The starting design is an 84-residue helical minibinder that lays its fourth helix across the strands of its target, a bacterial DUF1579 domain-containing protein. The structures and binding effects described here, however plausible, are computed rather than measured.

Target: MTNAQPHDEHRWLQQLLGDWTCTSECSAASEPPPSTGTEHVRALGALWVVCEGSASMPDGSSGHMLMTLGYDPAQGAFVGSWAGSMMACMFFYRGTLDAARQTLTLETEGPNCTGGGGTSRYRDVIALAGPDERTLTSLALQPDGSWTQLMQVRYQRVRT

Starting design: SEREELKEEARELLRETKNPEIKEFIEIILELFEDGFISLREFRSLVPALRILVEGGGPEAYFFLYPAISSFVFRKERERERRR

In silico complex, binder last:
Amino acid sequence: MTNAQPHDEHRWLQQLLGDWTCTSECSAASEPPPSTGTEHVRALGALWVVCEGSASMPDGSSGHMLMTLGYDPAQGAFVGSWAGSMMACMFFYRGTLDAARQTLTLETEGPNCTGGGGTSRYRDVIALAGPDERTLTSLALQPDGSWTQLMQVRYQRVRT
Amino acid sequence: SEREELKEEARELLRETKNPEIKEFIEIILELFEDGFISLREFRSLVPALRILVEGGGPEAYFFLYPAISSFVFRKERERERRR
């Protein structure tokens, strides 16, 4: 049986719809070179959004990613997945929205698919900054229990 | 010195990575740093980013960092070629 009526959390995700430019920003601990990309967010019915990202490579090719986000009322949590064209593993998210309904924290745990092995915990934090701007802050859990910011990305909505 | 410490950290990452593309990035970055085309300030910023690529940074960090580092290396290699 399908739930035909979206929850407020499903409606919150609809704010992500549209076309965006993405620019990386320096973190306090690291200043990696800026990069740019684009993201197209489309609805999959009323209950899911699908985010398709692209980032240009120097050889003229593109990196791509696909992120799917929803909300599972039975779990009381946002849920999602992430896959990128440069890696063969998939990440799965469980997320919580803050009381102000501005910041979605997506947690994931998985193997280090890009390097030396083991498992790690990560956060991708989506923060709204008005209708046409948002940020994504990526963090990793450290052995001492603190979270280290890895990078932040600013998203600006493409105007028509 | 900070210079020698950062170089050793980068060499450690070079020994650690099993990804041939990331291995190539680190090798080229070390060459460019030795040849003076990457400043100490720039190198200080690159080493933590390389560690994320080698040890893992999760989905979104990797997606944005890999193209950024690749673009940086490409630009610096072109600068080095122009000076020949």
């Amino acid at each position: 049986m399908t739930n035909a009526q979206p929850h407020d959390e499903h409606r919150w995700l609809q704010q992500l719809l549209g076309d965006w430019t993405c620019t990386s920003e320096c973190s306090a601990a690291s200043e990696p070179p800026p990069s740019t990309g684009t993201e197209h967010v489309r609805a999959l019915g009323a209950l899911w959004v699908v985010c398709e990202g692209s980032a240009s490579m120097p050889d003229g090719s593109s990196g791509h990613m696909l992120m799917t986000l929803g909300y599972d009322p039975a779990q009381g949590a946002f849920v999602g997945s992430w896959a990128g064209s440069m890696m063969a593993c998939m990440f799965f998210y469980r997320g919580t929205l803050d009381a102000a309904r501005q910041t979605l924290t997506l947690e994931t745990e998985g193997p280090n698919c890009t390097g030396g092995g083991g498992t790690s915990r990560y956060r991708d934090v989506i923060a709204l900054a008005g209708p046409d701007e948002r940020t994504l802050t990526s963090l990793a859990l450290q052995p001492d229990g603190s979270w280290t910011q890895l990078m932040q990305v600013r998203y600006q909505r493409v105007r028509t | 010195s900070e210079r020698e410490e950062l170089k050793e950290e980068a060499r450690e990452l070079l020994r650690e990575t099993k990804n041939p593309e990331i291995k190539e990035f680190i090798e080229i970055i070390l060459e460019l740093f030795e040849d003076g085309f990457i400043s100490l300030r720039e190198f200080r910023s690159l080493v933590p980013a390389l560690r994320i690529l080698v040890e893992g940074g999760g989905p979104e960090a990797y997606f944005f960092l890999y193209p950024a580092i690749s673009s940086f290396v490409f630009r610096k290699e072109r600068e080095r070629e122009r000076r020949r």

Binder Pro59 sits against target Trp82, Phe91, Tyr93 and Thr108. Binder Phe63 meets a patch including target Met65, Trp82 and Met86, while binder Phe64 covers target Cys22, Met151 and Val153. Every mutation is made in the template, the best binder so far.

Trial 1 puts isoleucine in place of Pro59, valine in place of Leu65 and lysine in place of Phe74, and predicted affinity decreases sharply. The original residues touch the target's aromatic cluster, Met151 and Pro58, respectively. The mutant cannot be placed reliably, so its contacts are unknown.

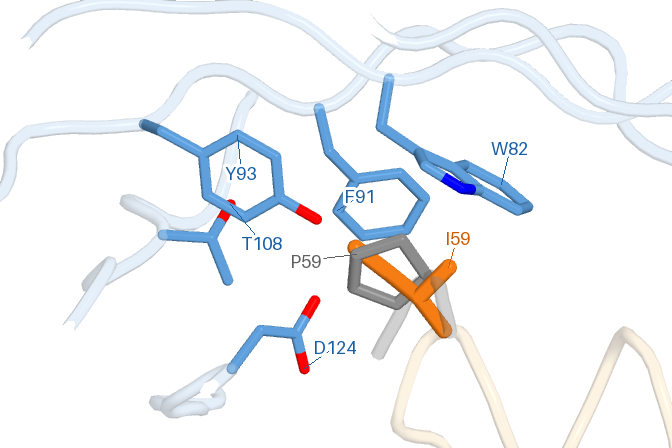
Isoleucine (orange) in place of Pro59 (gray), near target Trp82, Phe91 and Tyr93 (blue). These views use one predicted model apiece and draw its polar contacts as dashes; the text counts only contacts that most of the models share.

Trial 2, with serine in place of Gly57, leucine in place of Pro59 and tryptophan in place of Ser70, is predicted to be very damaging. Again no dependable binding position emerges. Both trials remove Pro59, suggesting that its compact ring suits the aromatic cluster, though neither isolates it.

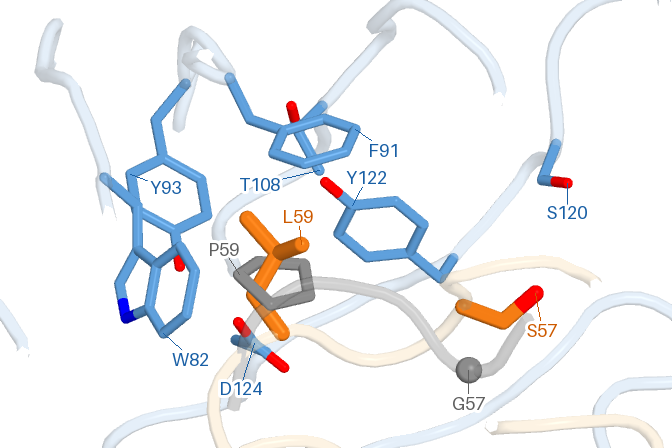
Leucine in place of Pro59 and serine in place of Gly57, near target Trp82, Phe91 and Tyr122.

Trial 3 puts lysine in place of Glu16, valine in place of Glu60 and serine in place of Tyr62, and is predicted to be beneficial. Valine gives up a hydrogen bond to target Trp82 but stays against target Asp124 and Leu136, and removing a negative charge near target Glu39 plausibly relieves repulsion. The serine keeps target Met87 but loses Met86, and the lysine grazes a target loop. All three mutations enter the template.

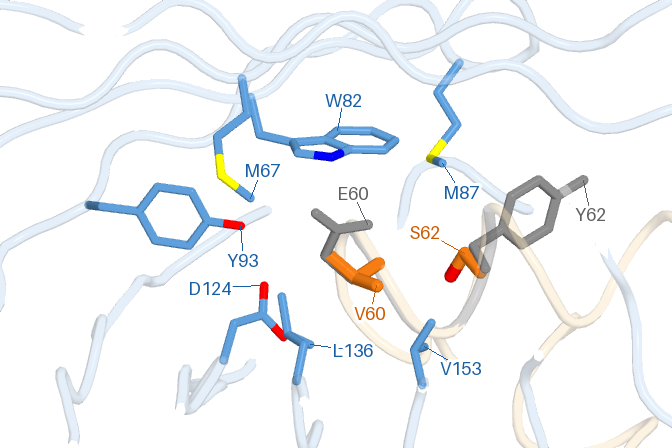
Valine in place of Glu60 and serine in place of Tyr62, near target Met87, Asp124 and Leu136.

In trial 4, with methionine in place of Lys16 and leucine in place of both Arg41 and Ala61, the modelled interaction gets much weaker. No trustworthy complex results. Of the replaced residues, only Ala61 is firmly engaged, against target Leu150 and Met151, so crowding there is possible.

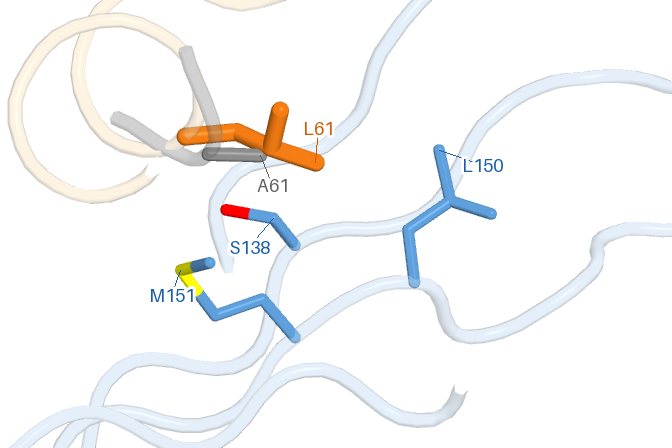
Leucine in place of Ala61, near target Ser138, Leu150 and Met151.

Trial 5 puts methionine in place of both Ser62 and Ser70 and histidine in place of Phe64, and is predicted to be neutral. The methionines add contacts with target Thr114 and Met57, while histidine loses target Cys22 and hydrogen bonds disappear elsewhere. Gains and losses may cancel, and the template stays.

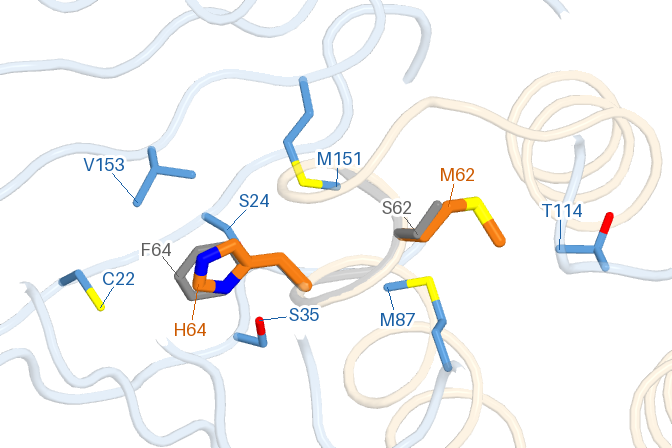
Histidine in place of Phe64 and methionine in place of Ser62, near target Cys22, Met87 and Met151.

Trial 6, alanine in place of Thr17, is predicted to be tolerated but is not kept. The threonine's hydrogen bond to the backbone of target Thr114 disappears, apparently at little cost.

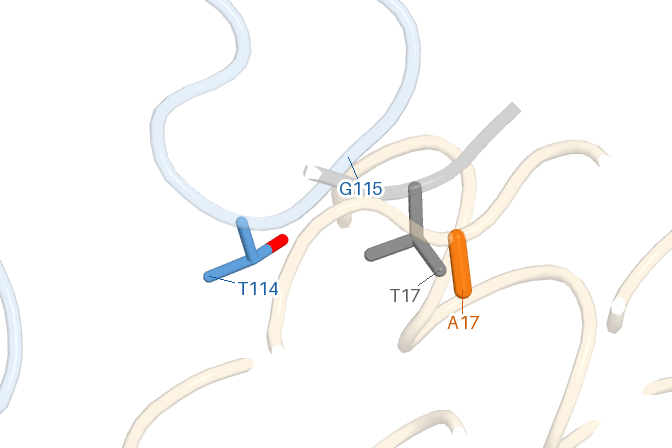
Alanine in place of Thr17, near target Thr114 and Gly115.

Trial 7 puts tyrosine in place of Pro67, and predicted affinity increases greatly. Proline touches only target Met57, whereas tyrosine also reaches target Ala55, Gly63 and Met86 and hydrogen-bonds to target Ser85. The ring probably fills a hydrophobic hollow, and removing a mid-helix proline may also steady the binder. Tyr67 joins the template.

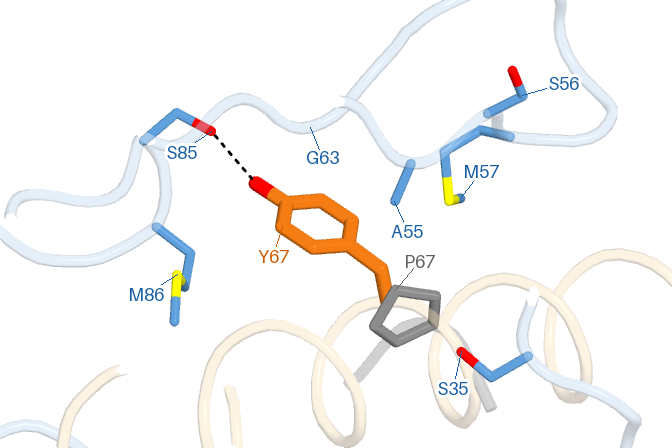
Tyrosine in place of Pro67, near target Met57, Ser85 and Met86.

Trial 8, with serine in place of Phe63, leucine in place of Tyr66 and glycine in place of Ser71, is predicted to be strongly deleterious. Of the phenylalanine's broad patch, serine retains only target Trp82, a likely cause. Leucine still meets target Met86, but glycine loses target Pro58, and binder Tyr67 loses its hydrogen bond.

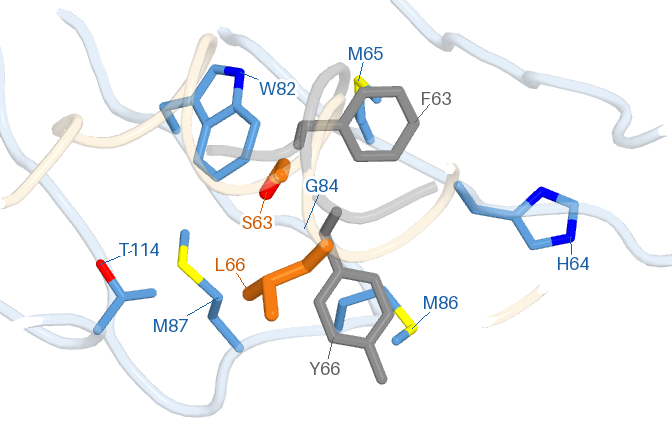
Serine in place of Phe63 and leucine in place of Tyr66, near target Met65, Trp82 and Met86.

Trial 9 puts valine in place of Ile52, arginine in place of Tyr67 and tyrosine in place of Phe72, and the modelled interaction gets far weaker. Arginine finds new hydrogen bonds but abandons target Gly63, Ser85 and Met86. The other changes look milder: valine keeps target Leu150, and the ring at binder position 72 shifts from target Pro33 to Pro32.

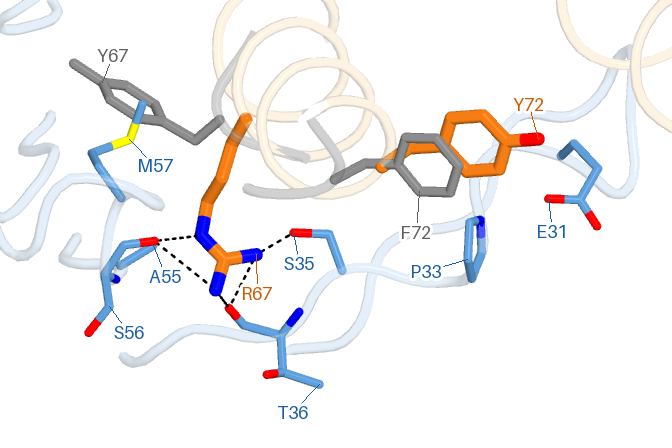
Arginine in place of Tyr67 and tyrosine in place of Phe72, near target Pro33, Ser35 and Met57.

In trial 10, with lysine in place of Tyr67, predicted affinity decreases steeply. Lysine keeps target Ala55 and Met57 and bonds to the backbone of target Ser56, but loses the same partners as arginine. A flexible, charged chain seems a poor substitute for the ring.

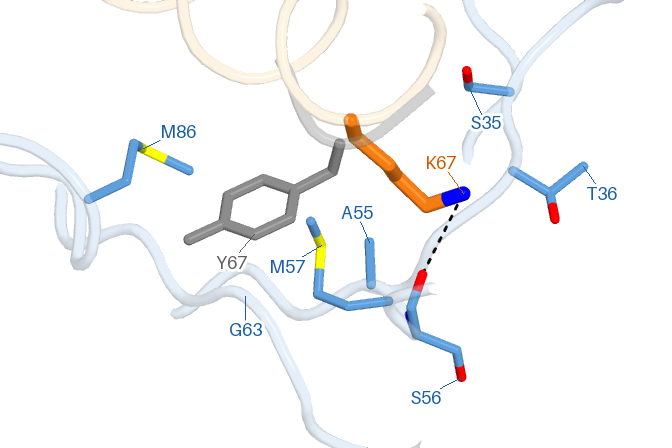
Lysine in place of Tyr67, near target Ala55, Ser56 and Met57.

Trial 11 puts serine in place of Ile22, tryptophan in place of Gly56 and isoleucine in place of Gly57, and is predicted to be deleterious. Serine loses only a faint contact, while tryptophan gains target Ala140 and Gln142 and isoleucine gains target Met87 and Cys113. These contacts do not explain the decline; the binder's loop may need glycine's flexibility.

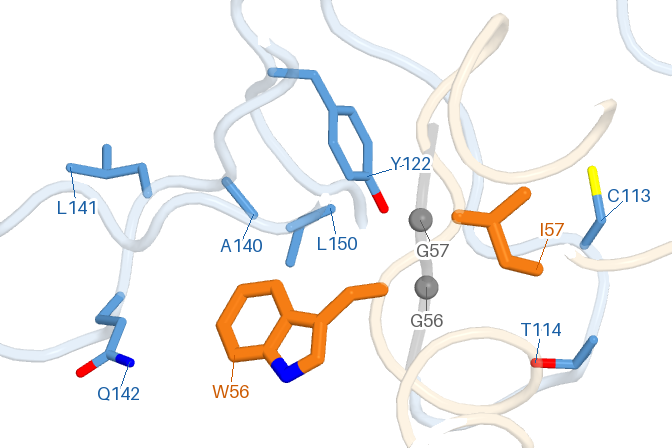
Tryptophan in place of Gly56 and isoleucine in place of Gly57, near target Cys113, Tyr122 and Ala140.

Trial 12, with arginine in place of Lys18, alanine in place of Leu65 and tyrosine in place of Phe74, is predicted to be advantageous. Where lysine only brushes the target, arginine rests against target Gly116 and forms a backbone-to-backbone hydrogen bond with target Gly115, which may help. Alanine largely withdraws from target Met151, and tyrosine keeps target Pro58 and Asp59. The template takes all three.

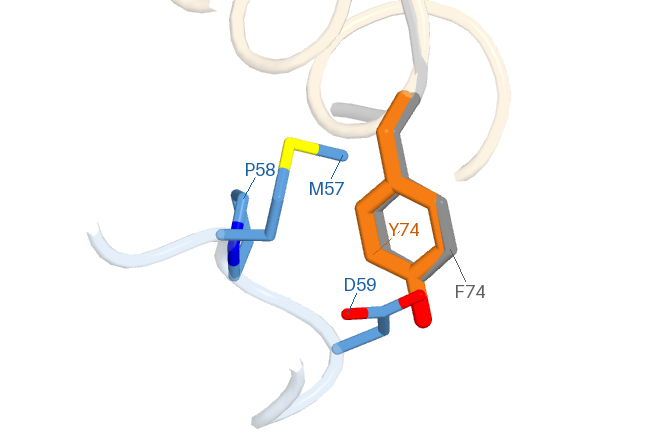
Tyrosine in place of Phe74, near target Pro58 and Asp59.

Trial 13 puts valine in place of Arg18, leucine in place of Ala61 and phenylalanine in place of Tyr67, and is predicted to be highly damaging. Valine releases the target's glycine loop, leucine extends to target Ser138, and phenylalanine, lacking the hydroxyl, loses target Ser85 along with Gly63 and Met86. Any of these could contribute.

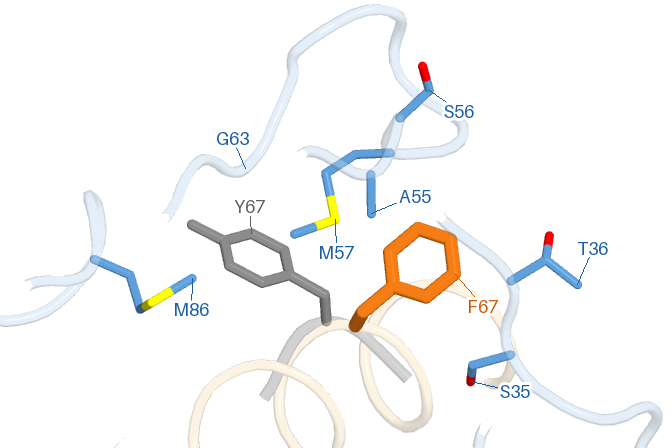
Phenylalanine in place of Tyr67, near target Ala55, Met57 and Met86.

In trial 14, with tryptophan in place of Gly58, alanine in place of Tyr66 and glutamine in place of Ala68, the modelled interaction gets much weaker. Tryptophan settles against target Tyr122, Ala140 and Leu150, and glutamine makes only glancing contacts. Losses may outweigh these: alanine no longer reaches target Met86, and binder Arg41 loses its salt bridge to target Glu31.

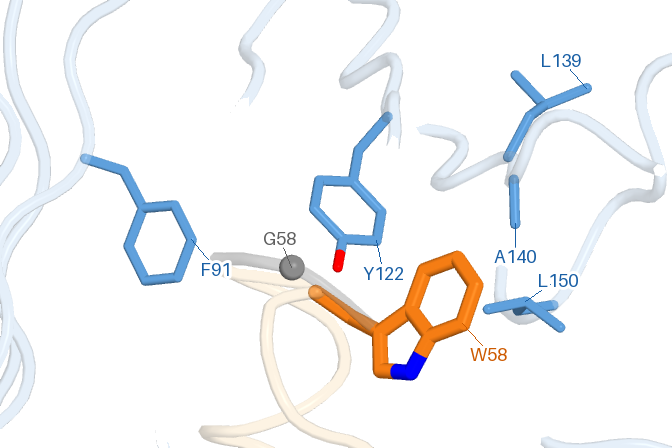
Tryptophan in place of Gly58, near target Tyr122, Ala140 and Leu150.

Trial 15 puts leucine in place of Ala61, and predicted affinity decreases sharply. Leucine adds target Ser138, but binder Ile52 loses target Leu150 and binder Leu53 loses target Thr114. The extra bulk probably wedges the binder's third helix away, and could suffice to explain trials 4 and 13.

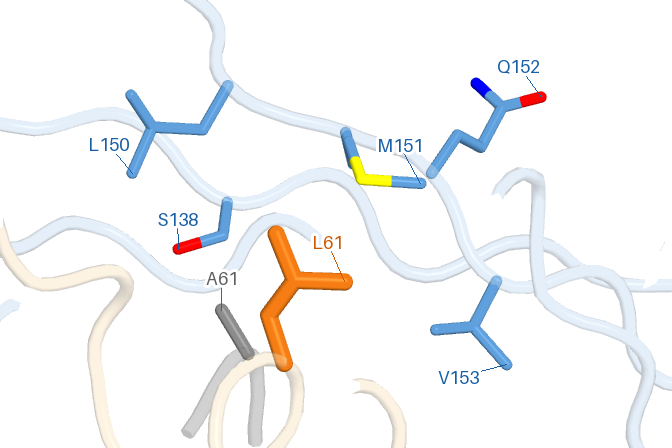
Leucine in place of Ala61, near target Ser138, Leu150, Met151 and Val153.

Trial 16, with glutamine in place of Val60, histidine in place of Phe64 and glycine in place of Tyr66, is predicted to be strongly deleterious. Glutamine keeps valine's partners, histidine loses target Cys22, and glycine loses target Met86. Since the histidine is tolerated within trial 5, suspicion falls more on the polar glutamine or the helix-loosening glycine.

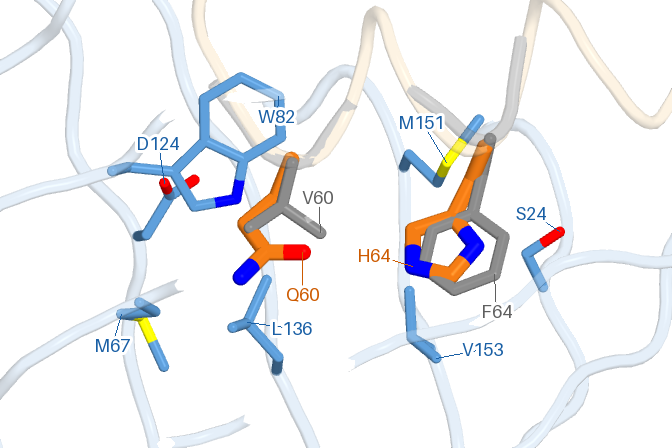
Glutamine in place of Val60 and histidine in place of Phe64, near target Asp124, Leu136 and Val153.

Trial 17 puts alanine in place of both Pro48 and Ser70 and leucine in place of Arg75, and is predicted to be neutral. The alanines preserve contacts with target Cys26 and Met57, and leucine's new contact with target Pro58 brings no evident gain. The template is unchanged.

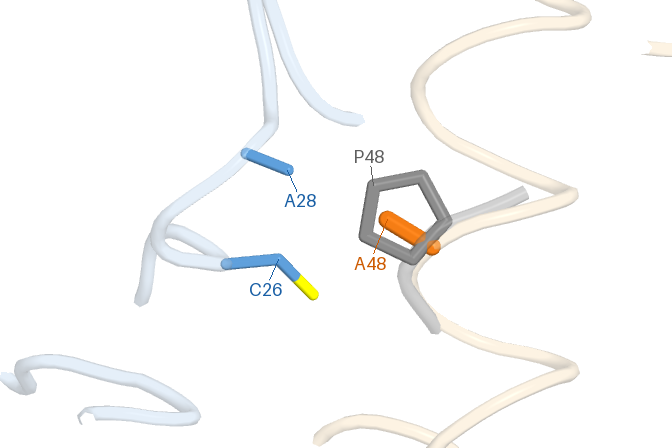
Alanine in place of Pro48, near target Cys26 and Ala28.

In trial 18, with leucine in place of Phe64, glycine in place of Ala65 and isoleucine in place of Phe72, predicted affinity decreases. Leucine loses target Cys22 and Ser24, glycine still skims target Met151, and isoleucine picks up target Ser30. The missing ring at position 64 or a less stable helix could be responsible.

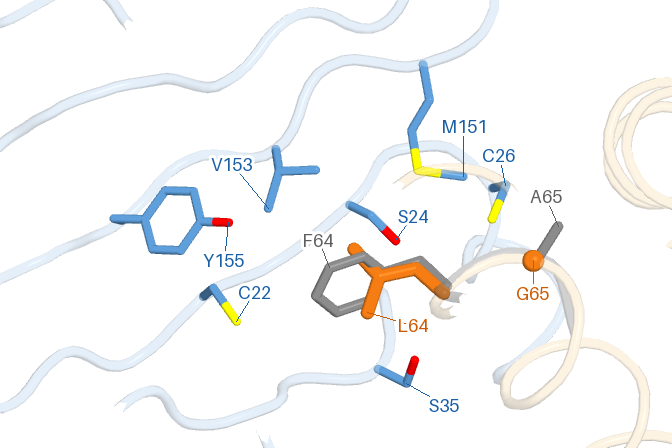
Leucine in place of Phe64 and glycine in place of Ala65, near target Cys22, Ser24 and Met151.

The best design is the template from trial 12, predicted to bind far more strongly than the start. Its new residues are Lys16, Arg18, Val60, Ser62, Ala65, Tyr67 and Tyr74.

Final design: SEREELKEEARELLRKTRNPEIKEFIEIILELFEDGFISLREFRSLVPALRILVEGGGPVASFFAYYAISSFVYRKERERERRR

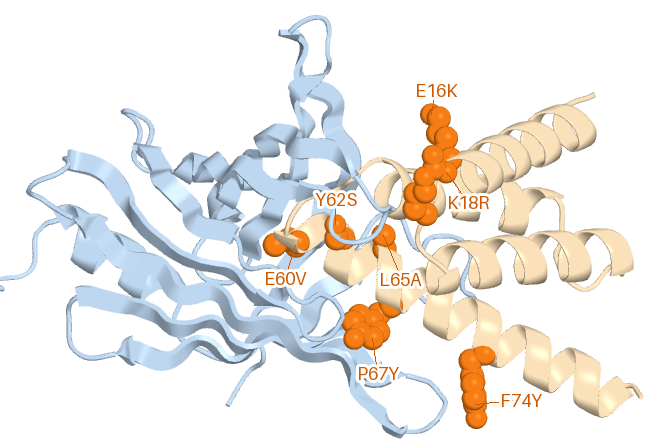
The final complex, with the target pale blue, the binder pale orange and the mutated side chains as orange spheres.

The predictions favor a binder helix that presents aromatic rings to this methionine-rich target. The clearest case is tyrosine at binder position 67, which meets target Met57 and Met86 and hydrogen-bonds to target Ser85. Position 61 appears to need a side chain as small as alanine. Combined mutations suggest, less directly, keeping binder Pro59, Phe63 and Tyr66, a ring at 64, a small nonpolar residue at 60, and backbone contact between position 18 and the target's glycine loop. The predictions disfavor a positively charged chain at 67 and bulk at 61 and, more tentatively, an acid at 60, large residues replacing glycines 56 to 58, and new glycines within the binding helix.